# A nanobody against a staphylococcal DUF1413 protein

The target is a DUF1413 domain-containing protein from Staphylococcus, possibly one domain of a longer chain. All structures and binding outcomes here are computed predictions, not measurements.

Target sequence: MIKLNQVIKEALKKKTGDRFEIKELFNSDDWEKETPQHRKDLGKEFVDYVENSKDFNLIYRKSDNHKVYERL

Starting nanobody: QVQLQESGGGLVQAGGSLRLTCALSERPLSSGVLGWFRQPPGKEREFVASLNLGKDITHYTDSVKGRFTISRDNAENTLYLQMNSLKTEDTAVYYCAAFLIPRGSGPDDIDYWGQGTQVTVSS

Structure prediction before any mutation:
């Protein structure tokens, strides 16, 4: 089960100026193993982390509710 | 409940300028993301610019960098998009949006969208 600390670790590997969504940080097999509810919970946890962090910016939210982030 | 209303669109010649205004109703926002999106004729709606209210950070899509400026007037609860050096490819319906991120694990995120304003750039 993917945890918040793993999301943060993978996101920190992005270079300054890179744009990403959480699902892009993991291979599709590992991401697809997660339940829809767990993916939603990770999204809420990560955006809360981002808003209190100097490492990332939230750029916008897509119409499907997925969020696009920027590595700062 | 936040309501958004765009204005300032119209017809302008290439190289010209327009300033779009988005009036936000109800309450001042202190956090979340405000943004501008556009839908060119026959294409999907695409991101243009955003302002992260909590961080005071702006972001622009590559095609508008240096030409467009997003800004906010907190006292008037108003979001702006200044569009300079307009090109025919900037022709689109422009939408403002507010993306709210409630703190804590309970409340869901909420999007609010305006109805759009047409910008037409003629050659």
């Amino acid at each position: 089960m993917i945890k918040l600390n793993q999301v943060i670790k993978e996101a920190l590997k992005k270079k300054t100026g890179d744009r990403f969504e959480i699902k892009e940080l993991f291979n599709s097999d590992d991401w697809e193993k997660e339940t829809p509810q767990h993916r939603k919970d990770l999204g809420k946890e990560f955006v809360d982390y981002v808003e209190n962090s100097k490492d990332f910016n939230l750029i916008y939210r897509k119409s499907d509710n997925h969020k696009v982030y920027e590595r700062l | 409940q936040v309501q958004l209303q765009e204005s300032g669109g119209g017809l302008v010649q290439a190289g010209g300028s327009l300033r779009l205004t988005c009036a936000l109703s109800e309450r001042p926002l202190s956090s979340g993301v405000l943004g501008w999106f556009r839908q060119p004729p026959g294409k999907e709606r695409e991101f243009v610019a955003s302002l992260n209210l909590g961080k005071d950070i702006t972001h622009y899509t590559d095609s508008v960098k240096g030409r467009f400026t997003i800004s906010r007037d907190n006292a008037e609860n108003t979001l702006y998009l200044q569009m300079n050096s307009l090109k025919t490819e900037d022709t689109a319906v422009y939408y403002c949006a507010a993306f709210l991120i409630p703190r804590g694990s309970g409340p869901d995120d909420i999007d609010y969208w305006g109805q759009g304003t047409q910008v037409t750039v003629s050659s």

Numbering is sequential along each chain, with no antibody scheme applied. The nanobody sits across a target strand, Asn57 to Arg61, and the neighboring helix. Its CDR2 hydrogen-bonds to the target's Glu51, Asn57 and nearby backbone, while framework Phe37 and Phe47 rest on the target's Tyr60. Three CDR3 aspartates pair with the target's Lys40, Lys44, Arg61 and Lys67.

Each step edits the baseline, the best design so far. Edited residues are the binder's, and the partners they touch are the target's.

## Step 1: F99R

Phe99, in CDR3, packs against the target's Arg61. With F99R, predicted target engagement falls sharply, and the baseline stays. The variant finds no reliable pose, plausibly because a positive charge replaces a nonpolar surface beside another arginine.

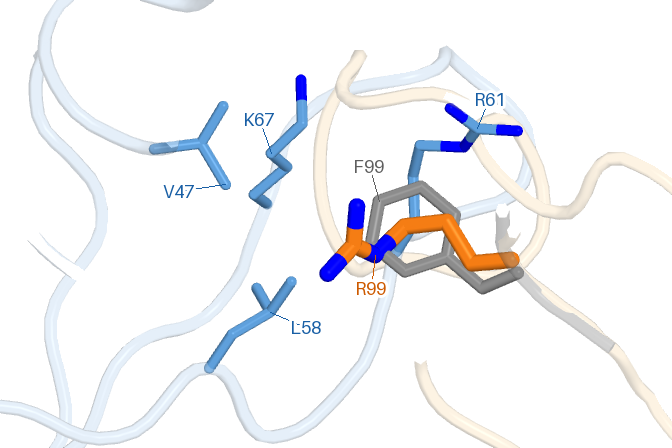
F99R, overlaid on the earlier pose near target Val47, Leu58, Arg61 and Lys67, with the old side chain gray, the new one orange and target residues blue. Throughout, dashed lines are the polar contacts of just the one model drawn; only those that persist from model to model count as bonds in the text.

## Step 2: F99I

This edit exchanges the same ring on Arg61 for a branched aliphatic chain. The modelled affinity of F99I comes out behind the baseline, so it is dropped. Ile99 touches Tyr60 and Arg61, but binder Lys55 loses its packing on Val50 and Glu51, and binder His59 its hydrogen bond to Glu70. Branching close to the backbone may fit awkwardly here.

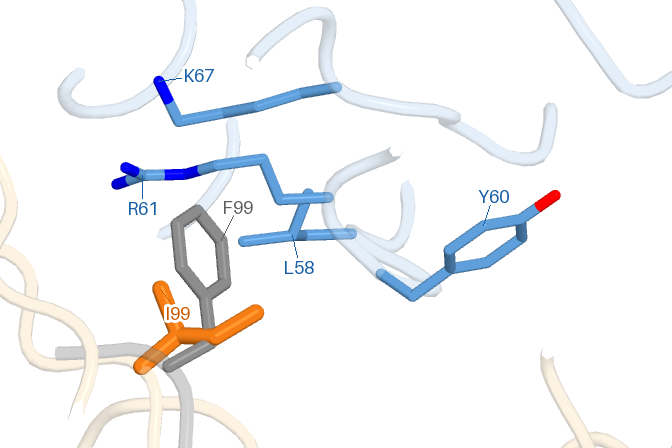
F99I with target Leu58, Tyr60, Arg61 and Lys67.

## Step 3: H59F

His59, in CDR2, hydrogen-bonds to the target's Arg19 and Glu70 and packs on both and on Ile59. Predicted binding improves with H59F, which enters the baseline. Phe59 gives up the hydrogen bonds but keeps all three packing partners. Covering Ile59 and the aliphatic stems of the charged residues seems to matter more than bonding to their tips.

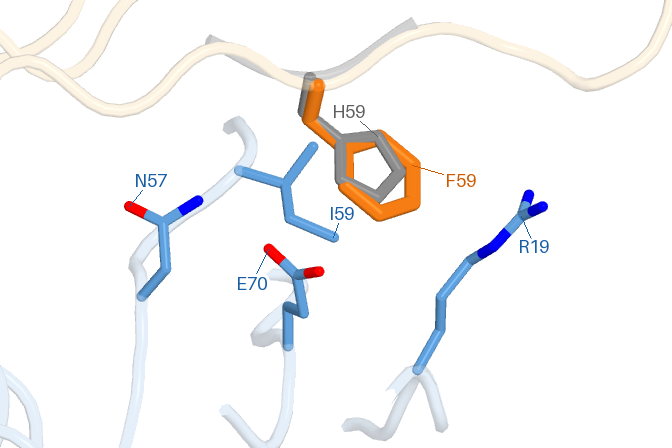
H59F with target Arg19, Asn57, Ile59 and Glu70.

## Step 4: G54K

Gly54, in CDR2, has no lasting target contact. G54K leaves computed engagement comparable to the baseline and is not kept. Lys54 hydrogen-bonds to the Glu51 backbone and to the target's Asn52, but such bonds may gain little over bonds to water.

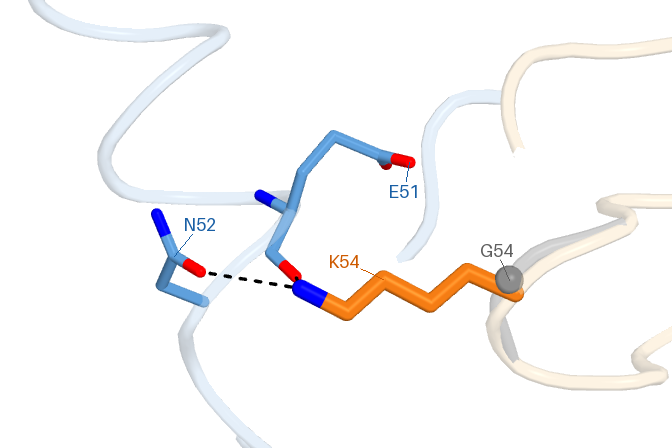
G54K with target Glu51 and Asn52.

## Step 5: V33T

Val33, in CDR1, packs on the target's Leu58. The predicted affinity of V33T lands far behind the baseline, and valine stays. Thr33 only grazes Leu58 and Ile59. The two side chains are nearly the same shape, so the likely cost is a hydroxyl where a methyl met a hydrophobic surface.

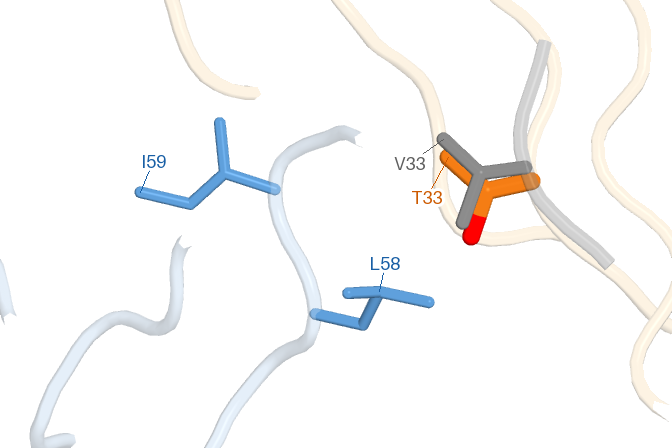
V33T with target Leu58 and Ile59.

## Step 6: N52M

The binder's Asn52, in CDR2, hydrogen-bonds to the target's Glu51 and Asn57. Modelled binding worsens greatly with N52M, which is discarded. No dependable pose emerges. Methionine cannot replace the amide's hydrogen bonds, which may anchor the loop.

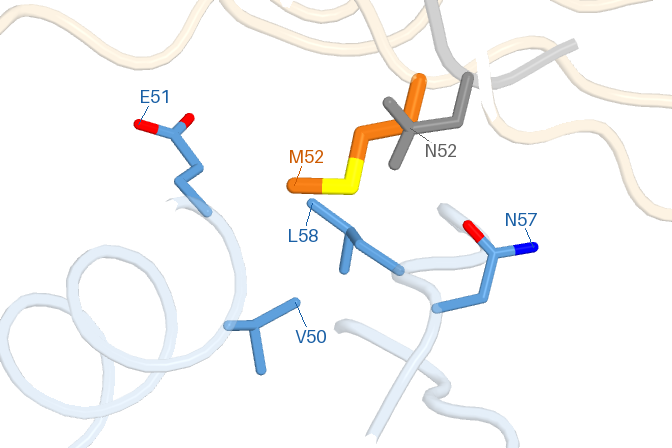
N52M with target Val50, Glu51, Asn57 and Leu58.

## Step 7: S30R

Ser30, in CDR1, makes no persistent contact with the target. The predicted effect of S30R on engagement is about neutral, and the baseline stands. Arg30 finds no steady partner either, suggesting that the position lies outside the interface.

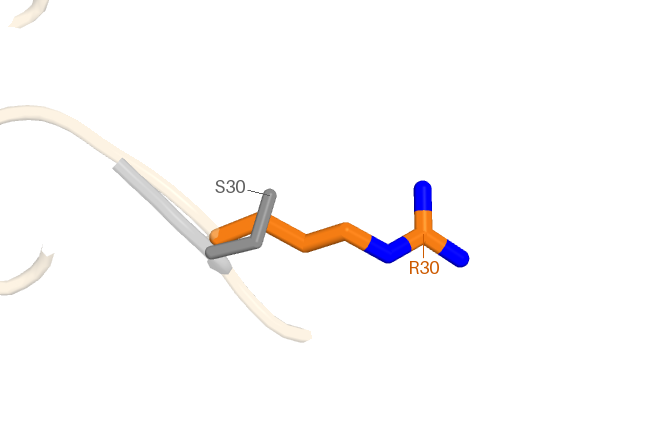
S30R, with no target residue close enough to draw.

## Step 8: I57R

Ile57, in CDR2, rests on the target's Asn57 and Leu72. The computed affinity of I57R comes out even with the baseline, so isoleucine remains. Arg57 keeps both contacts and adds a salt bridge to Glu70. The cost of stripping water from the charges may cancel the benefit.

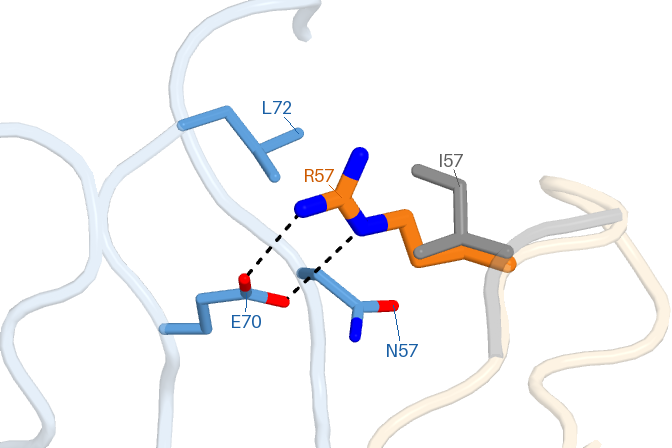
I57R with target Asn57, Glu70 and Leu72.

## Step 9: F99L

In the current baseline, Phe99 lies against the target's Tyr60 and Arg61. Predicted binding improves with F99L, and it is carried forward. Leu99 packs on Arg61 alone, and binder Asp109 stops packing on that residue. Fewer contacts do not explain the gain. Leucine may simply fit better, being smaller than phenylalanine and branched farther out than isoleucine.

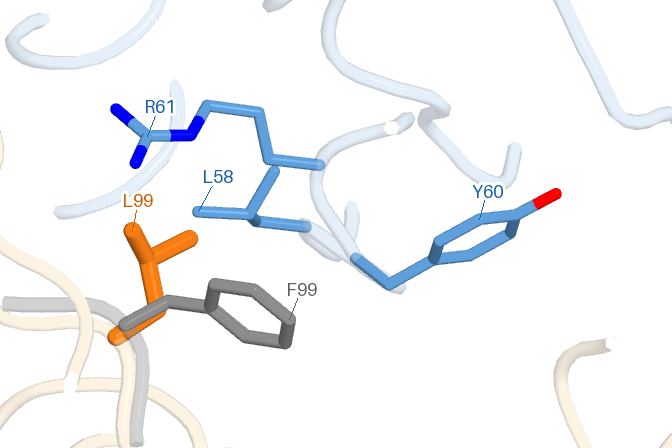
F99L with target Leu58, Tyr60 and Arg61.

## Step 10: D111W

Asp111, in CDR3, forms a salt bridge with the target's Arg61. D111W reduces modelled engagement and is set aside. Trp111 packs on Tyr60 and Arg61 and hydrogen-bonds to the Arg61 backbone, while the backbone of binder Asp109 also bonds to Arg61. These additions apparently cannot repay the lost charge pair.

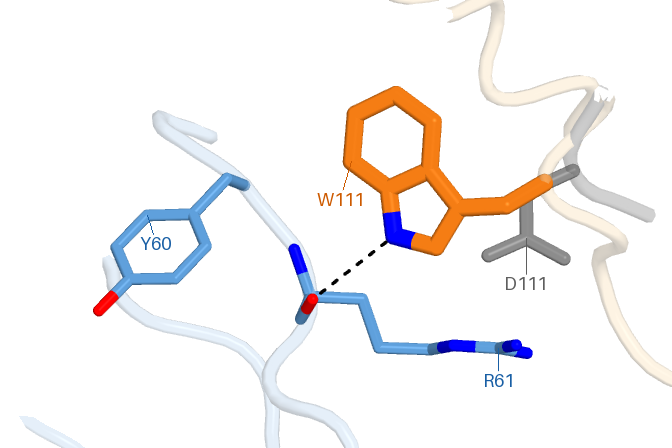
D111W with target Tyr60 and Arg61.

## Step 11: N52A

This edit trims the binder's Asn52, the partner of Glu51 and Asn57, to a methyl group. The predicted affinity of N52A falls far behind the baseline, and asparagine stays. The variant has no credible pose. Since a small replacement fares as poorly as a long one, the missing hydrogen bonds are a likelier cause than crowding.

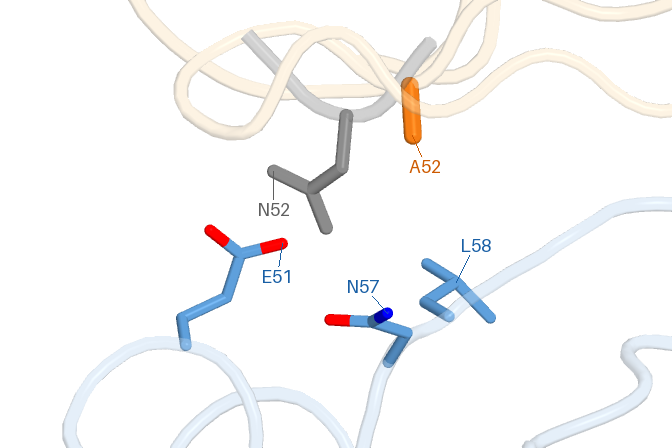
N52A with target Glu51, Asn57 and Leu58.

## Step 12: L99Q

Leu99 packs on the target's Arg61. Computed binding deteriorates sharply with L99Q, which is not adopted. No reliable pose is found. Glutamine is close to leucine in size and uncharged, so polarity itself seems unwelcome here.

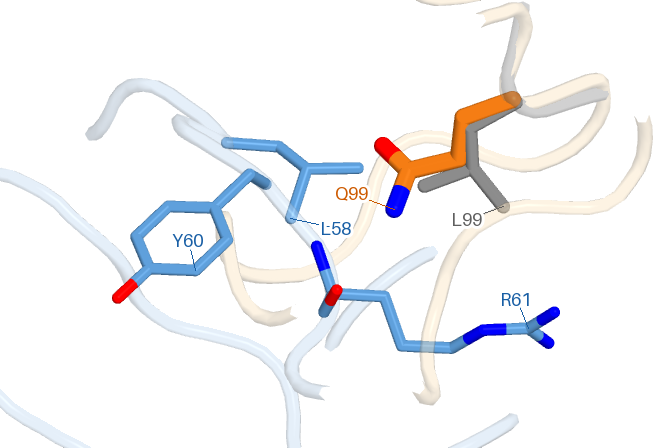
L99Q, overlaid on the earlier pose near target Leu58, Tyr60 and Arg61.

## Step 13: P107G

Pro107, in CDR3, only brushes the target's Lys44. P107G improves predicted engagement and joins the baseline. Gly107 lightly touches Lys44, Val47 and Asp48, but the larger changes lie elsewhere. Binder Ser31 and Ile101 now pack on Glu51, and the Gly32 backbone hydrogen-bonds to it. In exchange, Lys55 loses its packing on Glu51, Ile101 leaves Leu58, and Asp108 loses its salt bridge to Lys40. A more flexible CDR3 may let the loops resettle against the helix.

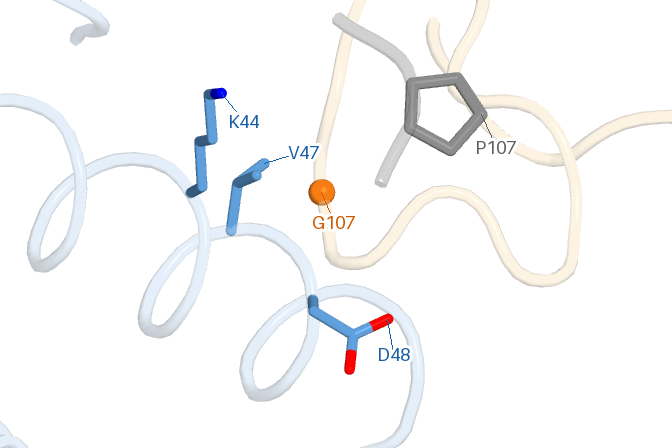
P107G, with the old binder overlaid on the new pose near target Lys44, Val47 and Asp48.

## Step 14: I57R

I57R returns on the updated baseline, where Ile57 still lies on Asn57 and Leu72. Its modelled affinity comes out level, and the baseline is unchanged. Arg57 again keeps that packing and pairs with Glu70. Binder Lys55 gains a salt bridge to Glu51 and packing on Leu72, while binder Asp62 loses its salt bridge to Arg19. The gains and loss may offset each other.

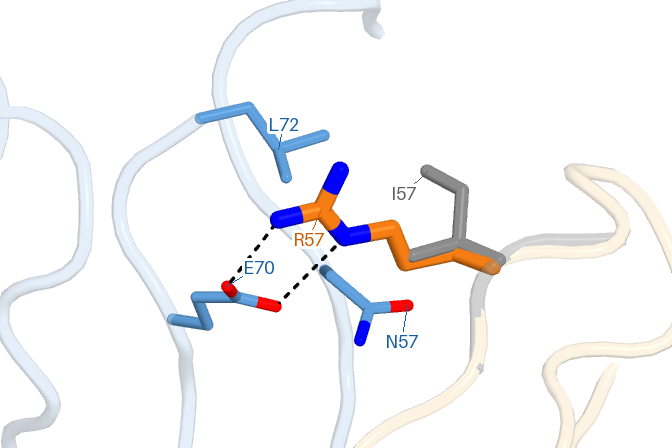
I57R with target Asn57, Glu70 and Leu72.

## Step 15: S31Y

Ser31, in CDR1, now packs on the target's Glu51. Predicted binding worsens with S31Y, so serine stays. Tyr31 keeps that contact and hydrogen-bonds to the target's Asn52, and binder Lys55 returns to Glu51. However, binder Gly32 and Ile101 lose their hold on Glu51, and Asp109 stops packing on Lys67. The bulky ring probably disrupts the arrangement that came with Gly107.

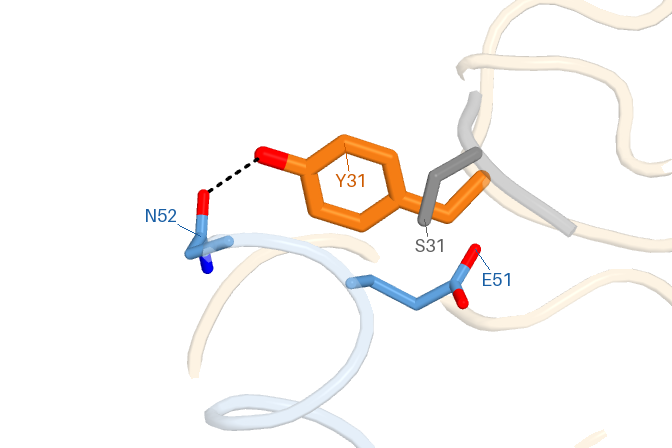
S31Y with target Glu51 and Asn52.

## Step 16: F59L

Phe59 covers the target's Arg19, Ile59 and Glu70. With F59L, computed engagement drops steeply, and the edit is rejected. The variant has no dependable pose. Leucine is hydrophobic too, but may lack the reach and flat face to span these residues.

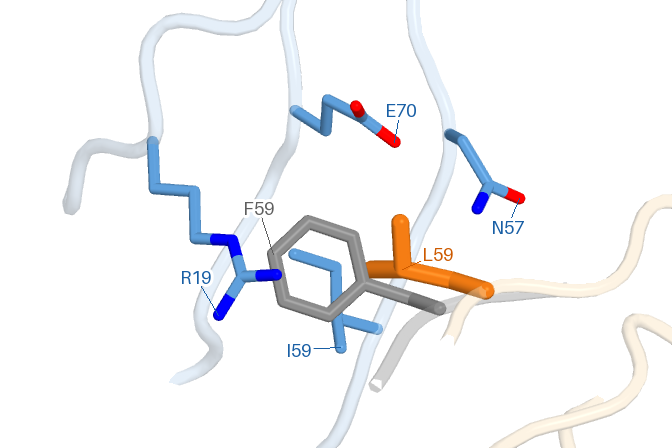
F59L with target Arg19, Asn57, Ile59 and Glu70.

## Step 17: L99A

This edit shortens Leu99, which rests on Arg61. The predicted affinity of L99A trails the baseline by a wide margin, and leucine remains. Ala99 scarcely reaches Arg61, and binder Ser31 and Ile101 come off Glu51. The position appears to need bulk as well as nonpolar character.

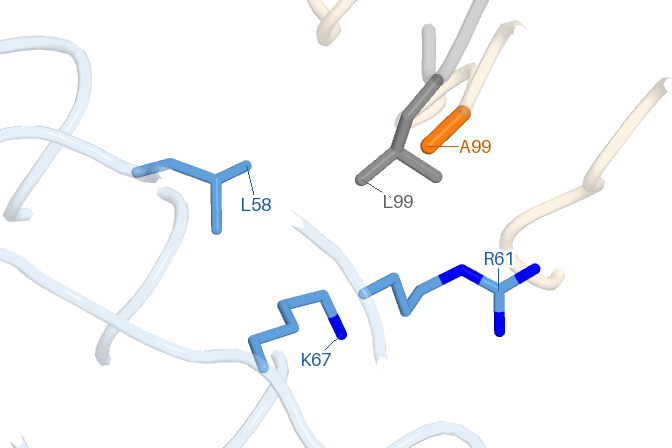
L99A with target Leu58, Arg61 and Lys67.

## Step 18: F59M

Here a flexible chain replaces the Phe59 ring over Arg19, Ile59 and Glu70. Modelled binding is much weaker with F59M, and the baseline stands. Met59 keeps all three partners, binder Lys55 packs on Glu51, and the backbone of binder Tyr60 bonds to Arg19. But the binder loses the salt bridges from Asp62 to Arg19 and Asp108 to Lys44, along with Ile101's packing on Glu51, and its Lys65 nears the like-charged Arg19. Alongside the histidine and leucine results, this suggests that a rigid, flat ring helps hold the pose.

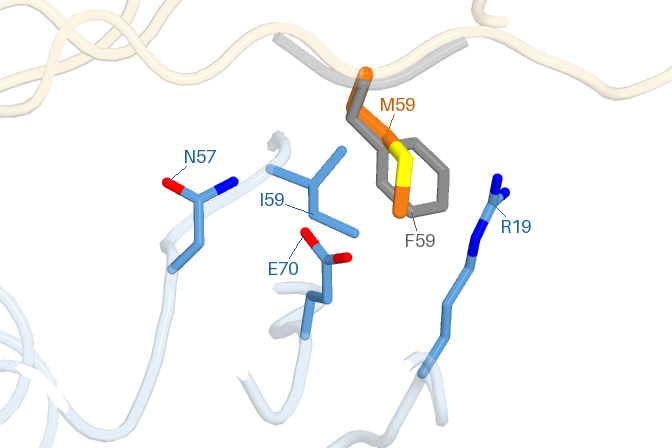
F59M with target Arg19, Asn57, Ile59 and Glu70.

## The final design

The best design is H59F+F99L+P107G. It has a confidently modelled interface and is predicted to bind far better than the start.

Final sequence: QVQLQESGGGLVQAGGSLRLTCALSERPLSSGVLGWFRQPPGKEREFVASLNLGKDITFYTDSVKGRFTISRDNAENTLYLQMNSLKTEDTAVYYCAALLIPRGSGGDDIDYWGQGTQVTVSS

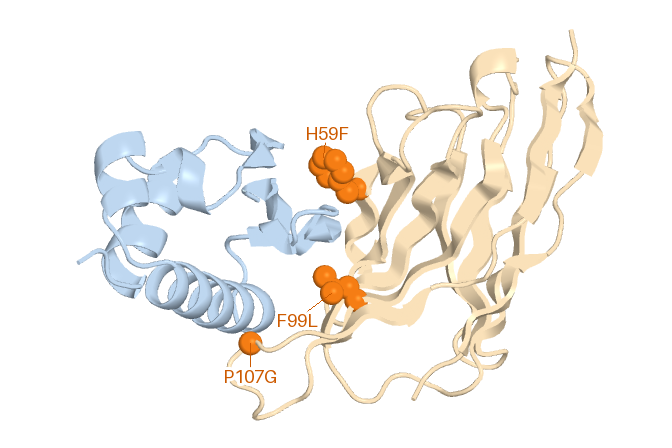
The final complex, with the target pale blue, the binder pale orange and side chains that differ from the start as orange spheres.

## What the target wants

The predictions favor well-fitted nonpolar side chains along the target's strand: valine at binder position 33 on Leu58, phenylalanine at 59 over Arg19, Ile59 and Glu70, and leucine at 99 against Arg61. Among polar contacts, they favor asparagine at 52 for Glu51 and Asn57, and aspartate at 111 for Arg61. Glycine at 107 and a small residue at 31 appear to help the loops gather around Glu51.

The binder's Phe37 and Phe47 packing, the Ser50 and Lys55 bonds to target backbone, and the Asp62, Asp108 and Asp109 salt bridges also line the interface, though no edit tests them directly.

The predictions disfavor a hydroxyl at binder position 33, nonpolar residues at 52 and non-aromatic chains at 59. They also count against polar, very small or beta-branched residues at 99, and bulky rings at 31 or 111. Added positive charges at 30, 54 and 57 bring no predicted gain, even where they make new bonds.